The target is a bacterial protein annotated as a protein acetyllysine N-acetyltransferase, and the sequence shown may be just one domain of it. The binder is a 64-residue minibinder.

Target sequence: MMETCRLLKESLCEARFVVALSGAGLSTAAGIPDFRGKEGVYAKGLYDPYKTFDIGYFRQDPSHFFRFAKEFFSVYDKIRPTRGHLFLSALEREGKLKGVITQNIDGLHQLAGSQKVTEIHGSFFKGHCLACGREYPFQWMRETLREREELRCECGGVVKPDIVFFGEAVEGLSEAEDLARRADLFLVMGSSLTVQPAGFLPRLCSGKVVILNQGDVNFPQERTFLRFDQPIDRVVESLGY

Starting binder sequence: MSRIKQLTAEELDEFQERFGIPRQEPDPESDPSVEFTVKDEDGTEYILIINLPPPATAFVYEVN

Structure prediction before any mutation:
Amino acid sequence: MMETCRLLKESLCEARFVVALSGAGLSTAAGIPDFRGKEGVYAKGLYDPYKTFDIGYFRQDPSHFFRFAKEFFSVYDKIRPTRGHLFLSALEREGKLKGVITQNIDGLHQLAGSQKVTEIHGSFFKGHCLACGREYPFQWMRETLREREELRCECGGVVKPDIVFFGEAVEGLSEAEDLARRADLFLVMGSSLTVQPAGFLPRLCSGKVVILNQGDVNFPQERTFLRFDQPIDRVVESLGY
Amino acid sequence: MSRIKQLTAEELDEFQERFGIPRQEPDPESDPSVEFTVKDEDGTEYILIINLPPPATAFVYEVN
């Protein structure tokens, strides 16, 4: 780790256009479950992802999703950015990091102070009525689900948080692709790169790709400049962040 | 300007039929996605990526 940390420090000093892709592994240290990974709640049988996060099932019966949403909102006040989130925010303030592309829906990059965040799987922090399009803020959704079992618009339609469900188009893909192509250093943080299209984005980088992820990663070994198979916060601490 | 396109179910079916790519079946122990590289008659190279957990989503990247 000392030699790979030294090489990463050098690369960060030399880089002029740093881009990061973050996944669930960045937020698990903050206590947010990984729903899609091998160690996630899907693999552990805590939630059925096909009933909870599928647009077809949601339209037919939104109760599976709203049960999950009540759980998420109930623990929200305990959630804090990790050292990894703060590291990326600091790189942005230094003028080195030009954007974070995130698979996460938890808003922790923004809470850490990051300004240039592309949420390709959407966010819990706003929603809209599927019938009339009216937007609803996070606070309304959270307070409503304390008292009710679903979110209903004034028009009578169901309100869906702006998370990208299975079967829906991803968001910000054009922006994410542009960032990835321009990167001279691409940091993959807490992603196995198995969920698409996010997992493909590091392949668009012509510069150095560095991976901070525990476990298997779907990325060519010959294109990987550095690989850290350790807790992200320990790697970040070793860099002086 | 994006060269990554998300396919509808109909577009995925048409793409698979055009290039002879068989339907993908989920495996309980499987990788969550599969990838195919194909070329058309003009020599244009495409990478098709299919997320396997239902409902399947698919993406095509046109390679320069």

The site includes a hydrophobic patch on the target's helices, formed by Leu173, Pro197, Phe200 and Leu204 and bordered by the charges of Glu177, Arg181 and Arg203. Beside it lie two target loop segments, Phe166 to Val170 and Thr194 to Gln196, and the site extends to Tyr50 and Asp54. The binder meets this surface with four strands and several loops.

All the structures and outcomes here are computed, not measured: each complex is predicted and then assessed at its interface. Every round applies its changes to the running best, initially the starting binder.

## Round 1: R3V and Y61Q

With R3V and Y61Q, predicted affinity is lower than for the start. The binder's Tyr61, on strand 4, lies against target Phe200 and Leu204 and hydrogen-bonds to Arg181. Valine at position 3 removes a positive charge near that same arginine, but losing the tyrosine ring may outweigh any relief. The variant cannot be placed reliably, so its own contacts are unknown.

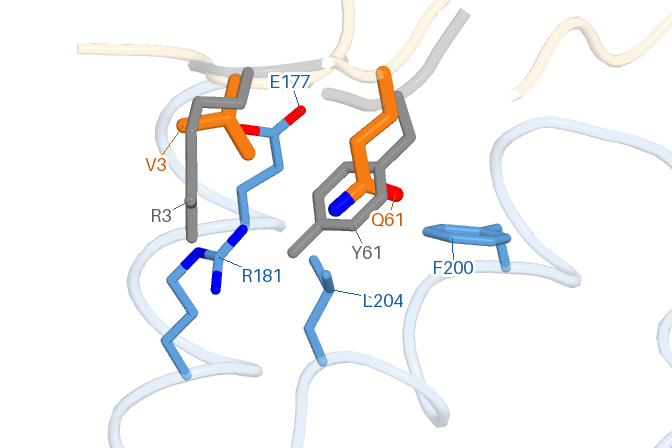
Y61Q and R3V beside target Glu177, Arg181, Phe200 and Leu204, with old side chains in gray, new ones in orange and target residues in blue. These views use one predicted model apiece and draw its polar contacts as dashes; a bond that most other predictions lack is treated as absent in the text.

## Round 2: I4Q and E35N

I4Q and E35N bring a large predicted loss and leave the binding geometry uncertain. In the running best, Ile4 on strand 1 rests against target Leu173 and Glu177, while Glu35 on strand 2 forms a salt bridge with target Arg203. Neutral, polar amides would be expected to weaken both the hydrophobic contact and the charge pairing.

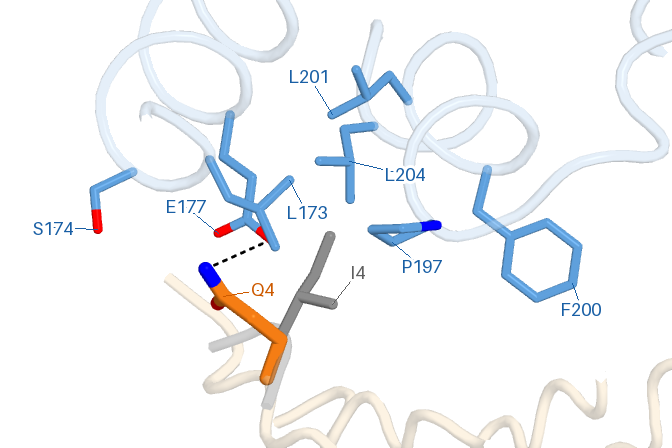
I4Q among target Leu173, Glu177, Phe200 and their neighbours.

## Round 3: P32I, E35L and I47L

The variant carrying P32I, E35L and I47L scores far below the running best. Before the changes, the binder's Pro32 touches target Thr194, and its Ile47, on strand 3, touches target Phe200. No dependable arrangement emerges afterward. Leucine at position 35 cannot form the salt bridge, a plausible cause, though the other two changes may contribute.

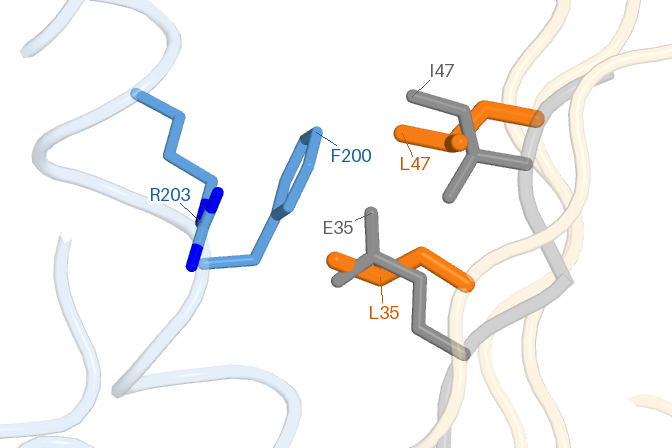
I47L and E35L with target Phe200 and Arg203.

## Round 4: S33D and F59Y

After S33D and F59Y, the modelled interaction gets weaker. The binder's Ser33 only grazes target Thr194 and Gln196, whereas its Phe59, on strand 4, sits against Gln196 and Pro197. An added charge or hydroxyl can be costly if it is shielded from water without a partner, but the new complex is too uncertain to confirm this.

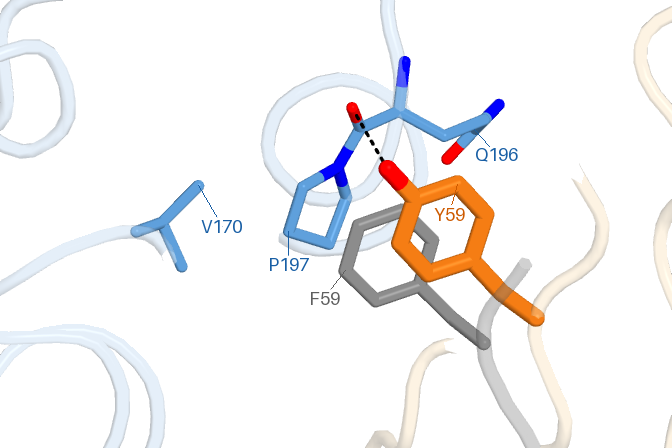
F59Y next to target Val170, Gln196 and Pro197.

## Round 5: R3M, P53D and F59N

Predicted affinity is much lower with R3M, P53D and F59N. They replace the binder's arginine near target Arg181, a loop proline that meets target Tyr50, and the ring that covers target Gln196 and Pro197. Small, polar asparagine seems a poor substitute for that ring, although the variant has no settled placement from which to judge.

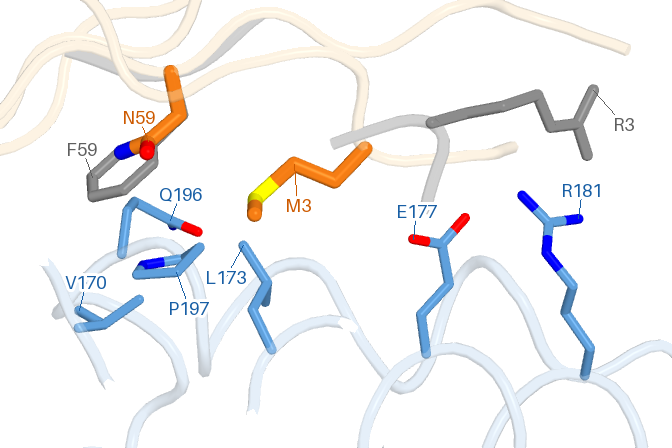
R3M and F59N laid onto the earlier design's pose, near target Glu177, Arg181, Gln196 and Pro197.

## Round 6: S33Q and Y61N

S33Q with Y61N produces a large predicted loss. Asparagine is probably too short and polar to span target Phe200, Leu204 and Arg181 as the binder's Tyr61 does. Glutamine also needs more room than serine beside the target's Thr194 loop. Both explanations are inferences, since the variant's contacts are unresolved.

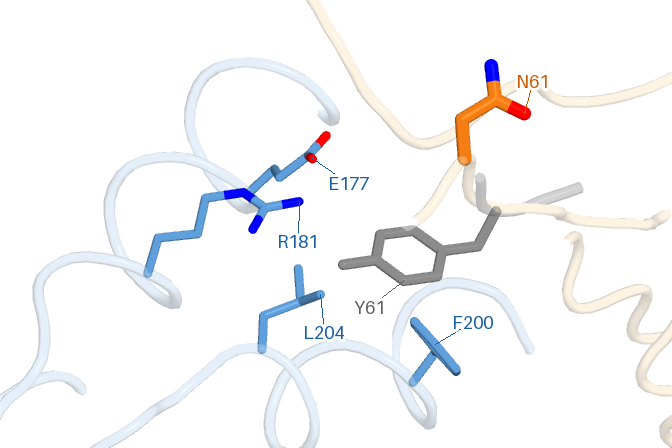
Y61N laid onto the earlier design's pose, with target Glu177, Arg181, Phe200 and Leu204.

## Round 7: R3L and P55S

R3L and P55S make the modelled interaction much weaker, with no clear binding mode. The binder's loop residue Pro55 originally nestles against target Asp54 and Phe166. Serine offers less nonpolar surface and frees the backbone, which may loosen the loop. The effect of replacing the binder's Arg3 cannot be separated from this.

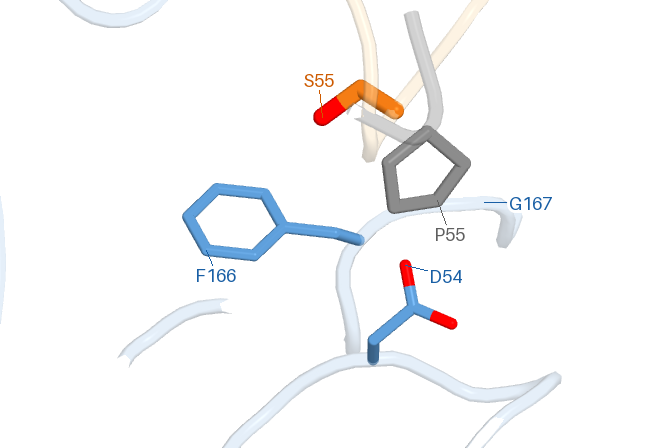
P55S beside target Asp54, Phe166 and Gly167.

## Round 8: R3K, Q6I and Y61W

Together, R3K, Q6I and Y61W score below the running best. The binder's Gln6, on strand 1, hydrogen-bonds to the backbone of target Glu168 and Val170, which an isoleucine side chain cannot do. Lysine preserves the charge at position 3, and tryptophan keeps position 61 aromatic but lacks the hydroxyl. Where these new side chains would sit remains unclear.

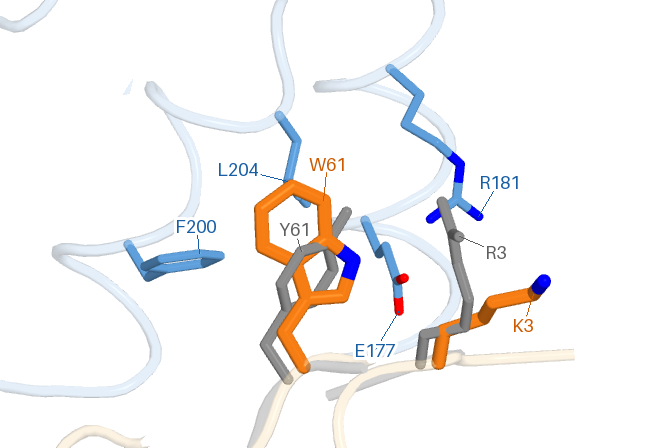
Y61W and R3K with target Glu177, Arg181, Phe200 and Leu204.

## Round 9: R3W and Q6Y

R3W and Q6Y give a much lower predicted affinity. Bulky rings replace the binder's Arg3, whose backbone bonds to target Glu177, and its Gln6, which lies against target Ala169. The prediction offers no trustworthy geometry, but crowding and the loss of glutamine's hydrogen bonds are both reasonable suspects.

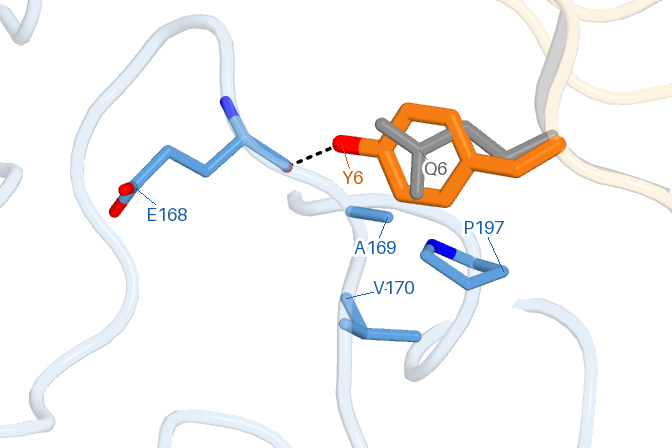
Q6Y alongside target Glu168, Ala169, Val170 and Pro197.

## Round 10: I4L and T57D

I4L and T57D bring a large predicted gain, and both are carried forward. Where the binder's Ile4 touched target Leu173 and Glu177, Leu4 keeps Leu173, reaches Phe200 and makes a backbone hydrogen bond to Glu177. Leucine branches farther from the backbone than isoleucine, which may suit the shape of this patch.

The binder's Asp57 only brushes target Phe166 to Glu168, whereas Thr57 rested on Gly167. Nearby, the binder's Phe59 gains contact with target Val170. The contacts point toward Leu4, but neither change is tested alone.

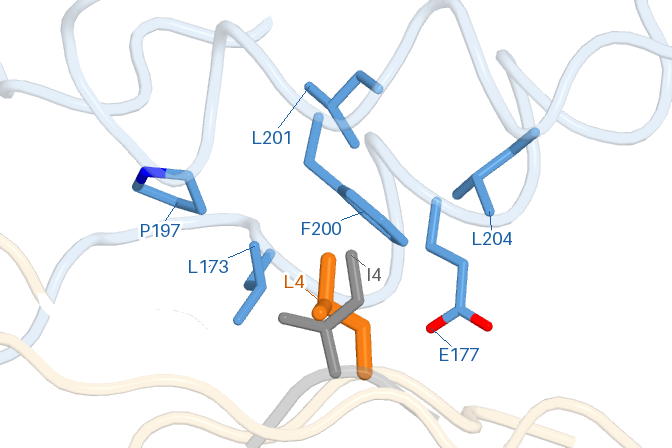
I4L among target Leu173, Glu177, Phe200 and their neighbours.

## Round 11: P32E and L52E

P32E and L52E leave predicted affinity about the same, so the running best stands. Binder position 32 gives up its contact with target Thr194, and position 52 has no lasting contact before or after. Elsewhere, the binder's Arg3 and Ser33 settle against target Arg181 and Gln196, respectively. These two loop positions appear to tolerate added charge.

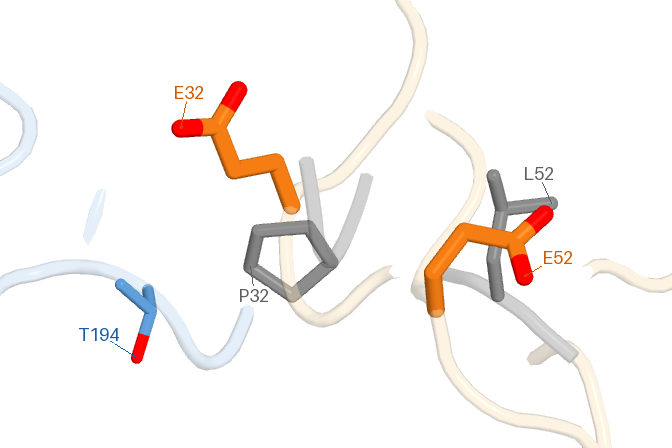
P32E and L52E with target Thr194.

## Round 12: R3E, N51Y and Y61E

The combination of R3E, N51Y and Y61E scores far below the running best and cannot be positioned with confidence. Glutamate at binder position 3 could in principle attract target Arg181. However, N51Y removes a strand 3 amide that bonds to the backbone of target Gln196, and Y61E puts a charge where a ring covered target Phe200 and Leu204. Either could outweigh that attraction.

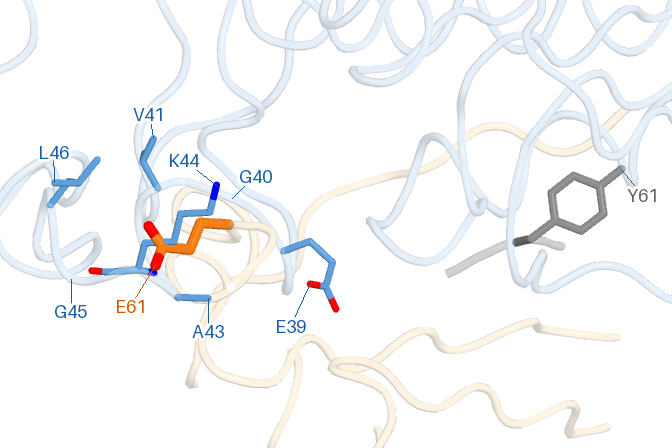
Y61E laid onto the earlier design's pose, with target residues including Glu39, Val41, Lys44 and Leu46.

## Round 13: P32E and P53D

With P32E and P53D, the modelled interaction gets stronger, and this variant becomes the running best. The two binder prolines rested on target Thr194 and Tyr50. Now Glu32 only skims Thr194, and Asp53 lightly touches target Tyr50 and Phe166. The binder's Gln6 also loses its bond to target Glu168, so the contacts do not explain the gain. Comparison with round 11 hints at P53D, unless L52E masked a benefit there.

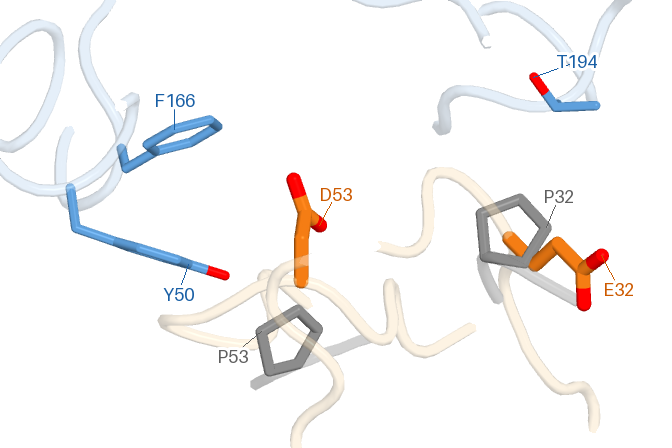
P53D and P32E near target Tyr50, Phe166 and Thr194.

## Round 14: E35R and N51G

E35R and N51G cause a large predicted loss. The binder's Arg35 still touches target Arg203, but like charges now replace the salt bridge. Its Gly51 keeps neither the hydrogen bond nor the packing that asparagine had with target Gln196.

The binder's Phe59 also leaves target Leu173, while its Gln6, Asp31 and Ser33 pick up contacts with the target loops. These additions apparently cannot make up for the disrupted polar pairings.

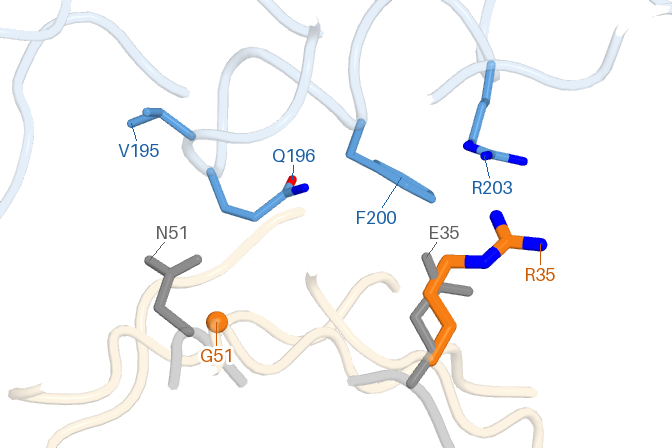
E35R and N51G with target Val195, Gln196, Phe200 and Arg203.

## Round 15: L4E and F59I

Predicted affinity is far lower after L4E and F59I. In the running best, Leu4 lies on target Leu173 and Phe200, and Phe59 spans target Val170, Leu173, Gln196 and Pro197. The variant's placement is doubtful, but burying glutamate in this patch should be costly, and isoleucine has less reach than the ring it replaces.

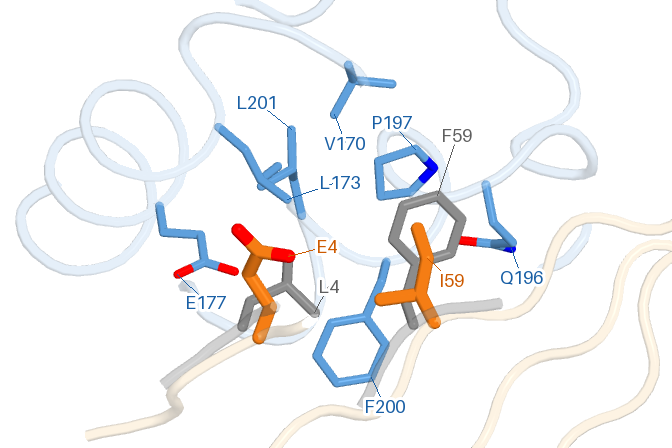
L4E and F59I amid target Val170, Leu173, Gln196, Pro197 and Phe200.

## Round 16: I49L, D53P and P54S

I49L, D53P and P54S score above the running best, and all three are carried forward. On strand 3, Leu49 retains isoleucine's contacts with target Gln196 and Phe200. The binder's restored Pro53 rests on target Phe166, which aspartate only grazed. At binder position 54, serine trades proline's contact with target Tyr50 for one with Phe166 and a hydrogen bond to the target's Asp54.

The binder's Pro55 leaves target Phe166, but its Gln6 regains the bond to Glu168, and its Ser33 now bonds to the backbone of Thr194. The predicted gain may reflect this broader adjustment more than any single change.

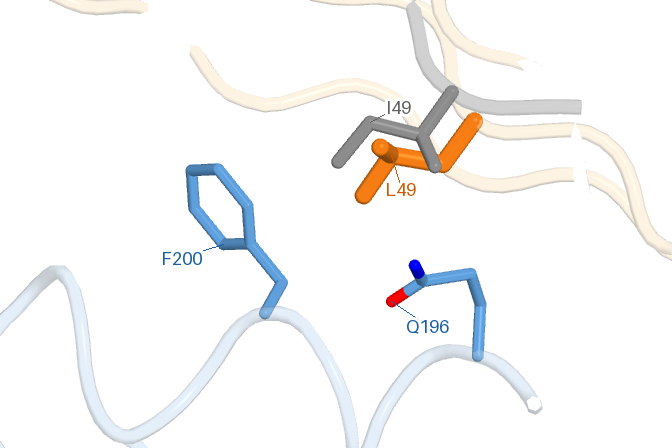
I49L beside target Gln196 and Phe200.

## Round 17: D57S, E62T and N64K

With D57S, E62T and N64K, the modelled interaction is essentially unchanged, and none is kept. The binder's Asp57 leans on target Phe166, while serine there makes only glancing contact. Binder positions 62 and 64 have no persistent target contact in either form, which fits the neutral result.

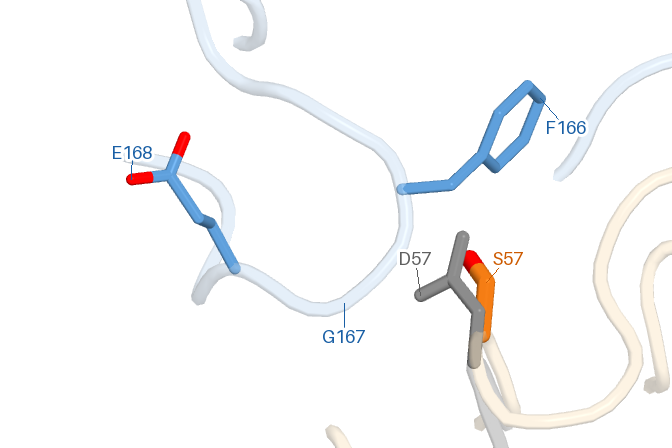
D57S with target Phe166, Gly167 and Glu168.

## The overall best

The round 16 variant ranks highest, with a predicted affinity far above the start and a confidently modelled interface. It differs from the start by I4L, P32E, I49L, P54S and T57D.

Final binder sequence: MSRLKQLTAEELDEFQERFGIPRQEPDPESDESVEFTVKDEDGTEYILLINLPSPADAFVYEVN

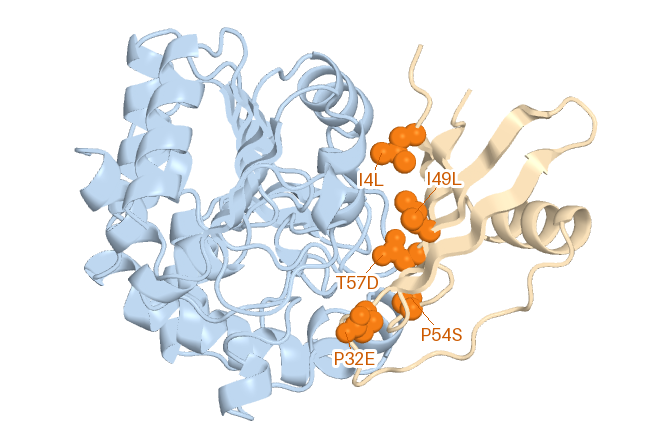
The whole final complex, with the target in pale blue, the binder in pale orange and the side chains that differ from the start as orange spheres.

## What this target wants from a binder

The predictions favor nonpolar side chains over the target's helical patch. The binder's Leu4, Ile47, Leu49 and Tyr61 gather around target Phe200, and its Phe59 covers Val170, Gln196 and Pro197. Shape seems to matter too, since the largest predicted gain includes a simple exchange of isoleucine for leucine.

Around that core, they favor matched polar partners: glutamate at binder position 35 for target Arg203, amides at 6 and 51 for the backbone of the target loops, and serines at 33 and 54 for target Thr194 and Asp54. Binder positions 32, 52, 53, 57, 62 and 64 appear more forgiving.

The predictions argue against replacing the hydrophobic side chains at binder positions 4, 59 and 61 with amides or acids, removing the negative charge at 35, or giving up the amides at 6 and 51. Every variant that replaces the binder's Arg3 also scores lower, despite its closeness to target Arg181. Because changes always come in groups, the best-supported preference is the overall pattern: a close hydrophobic fit around target Phe200, with the surrounding hydrogen bonds and salt bridge intact.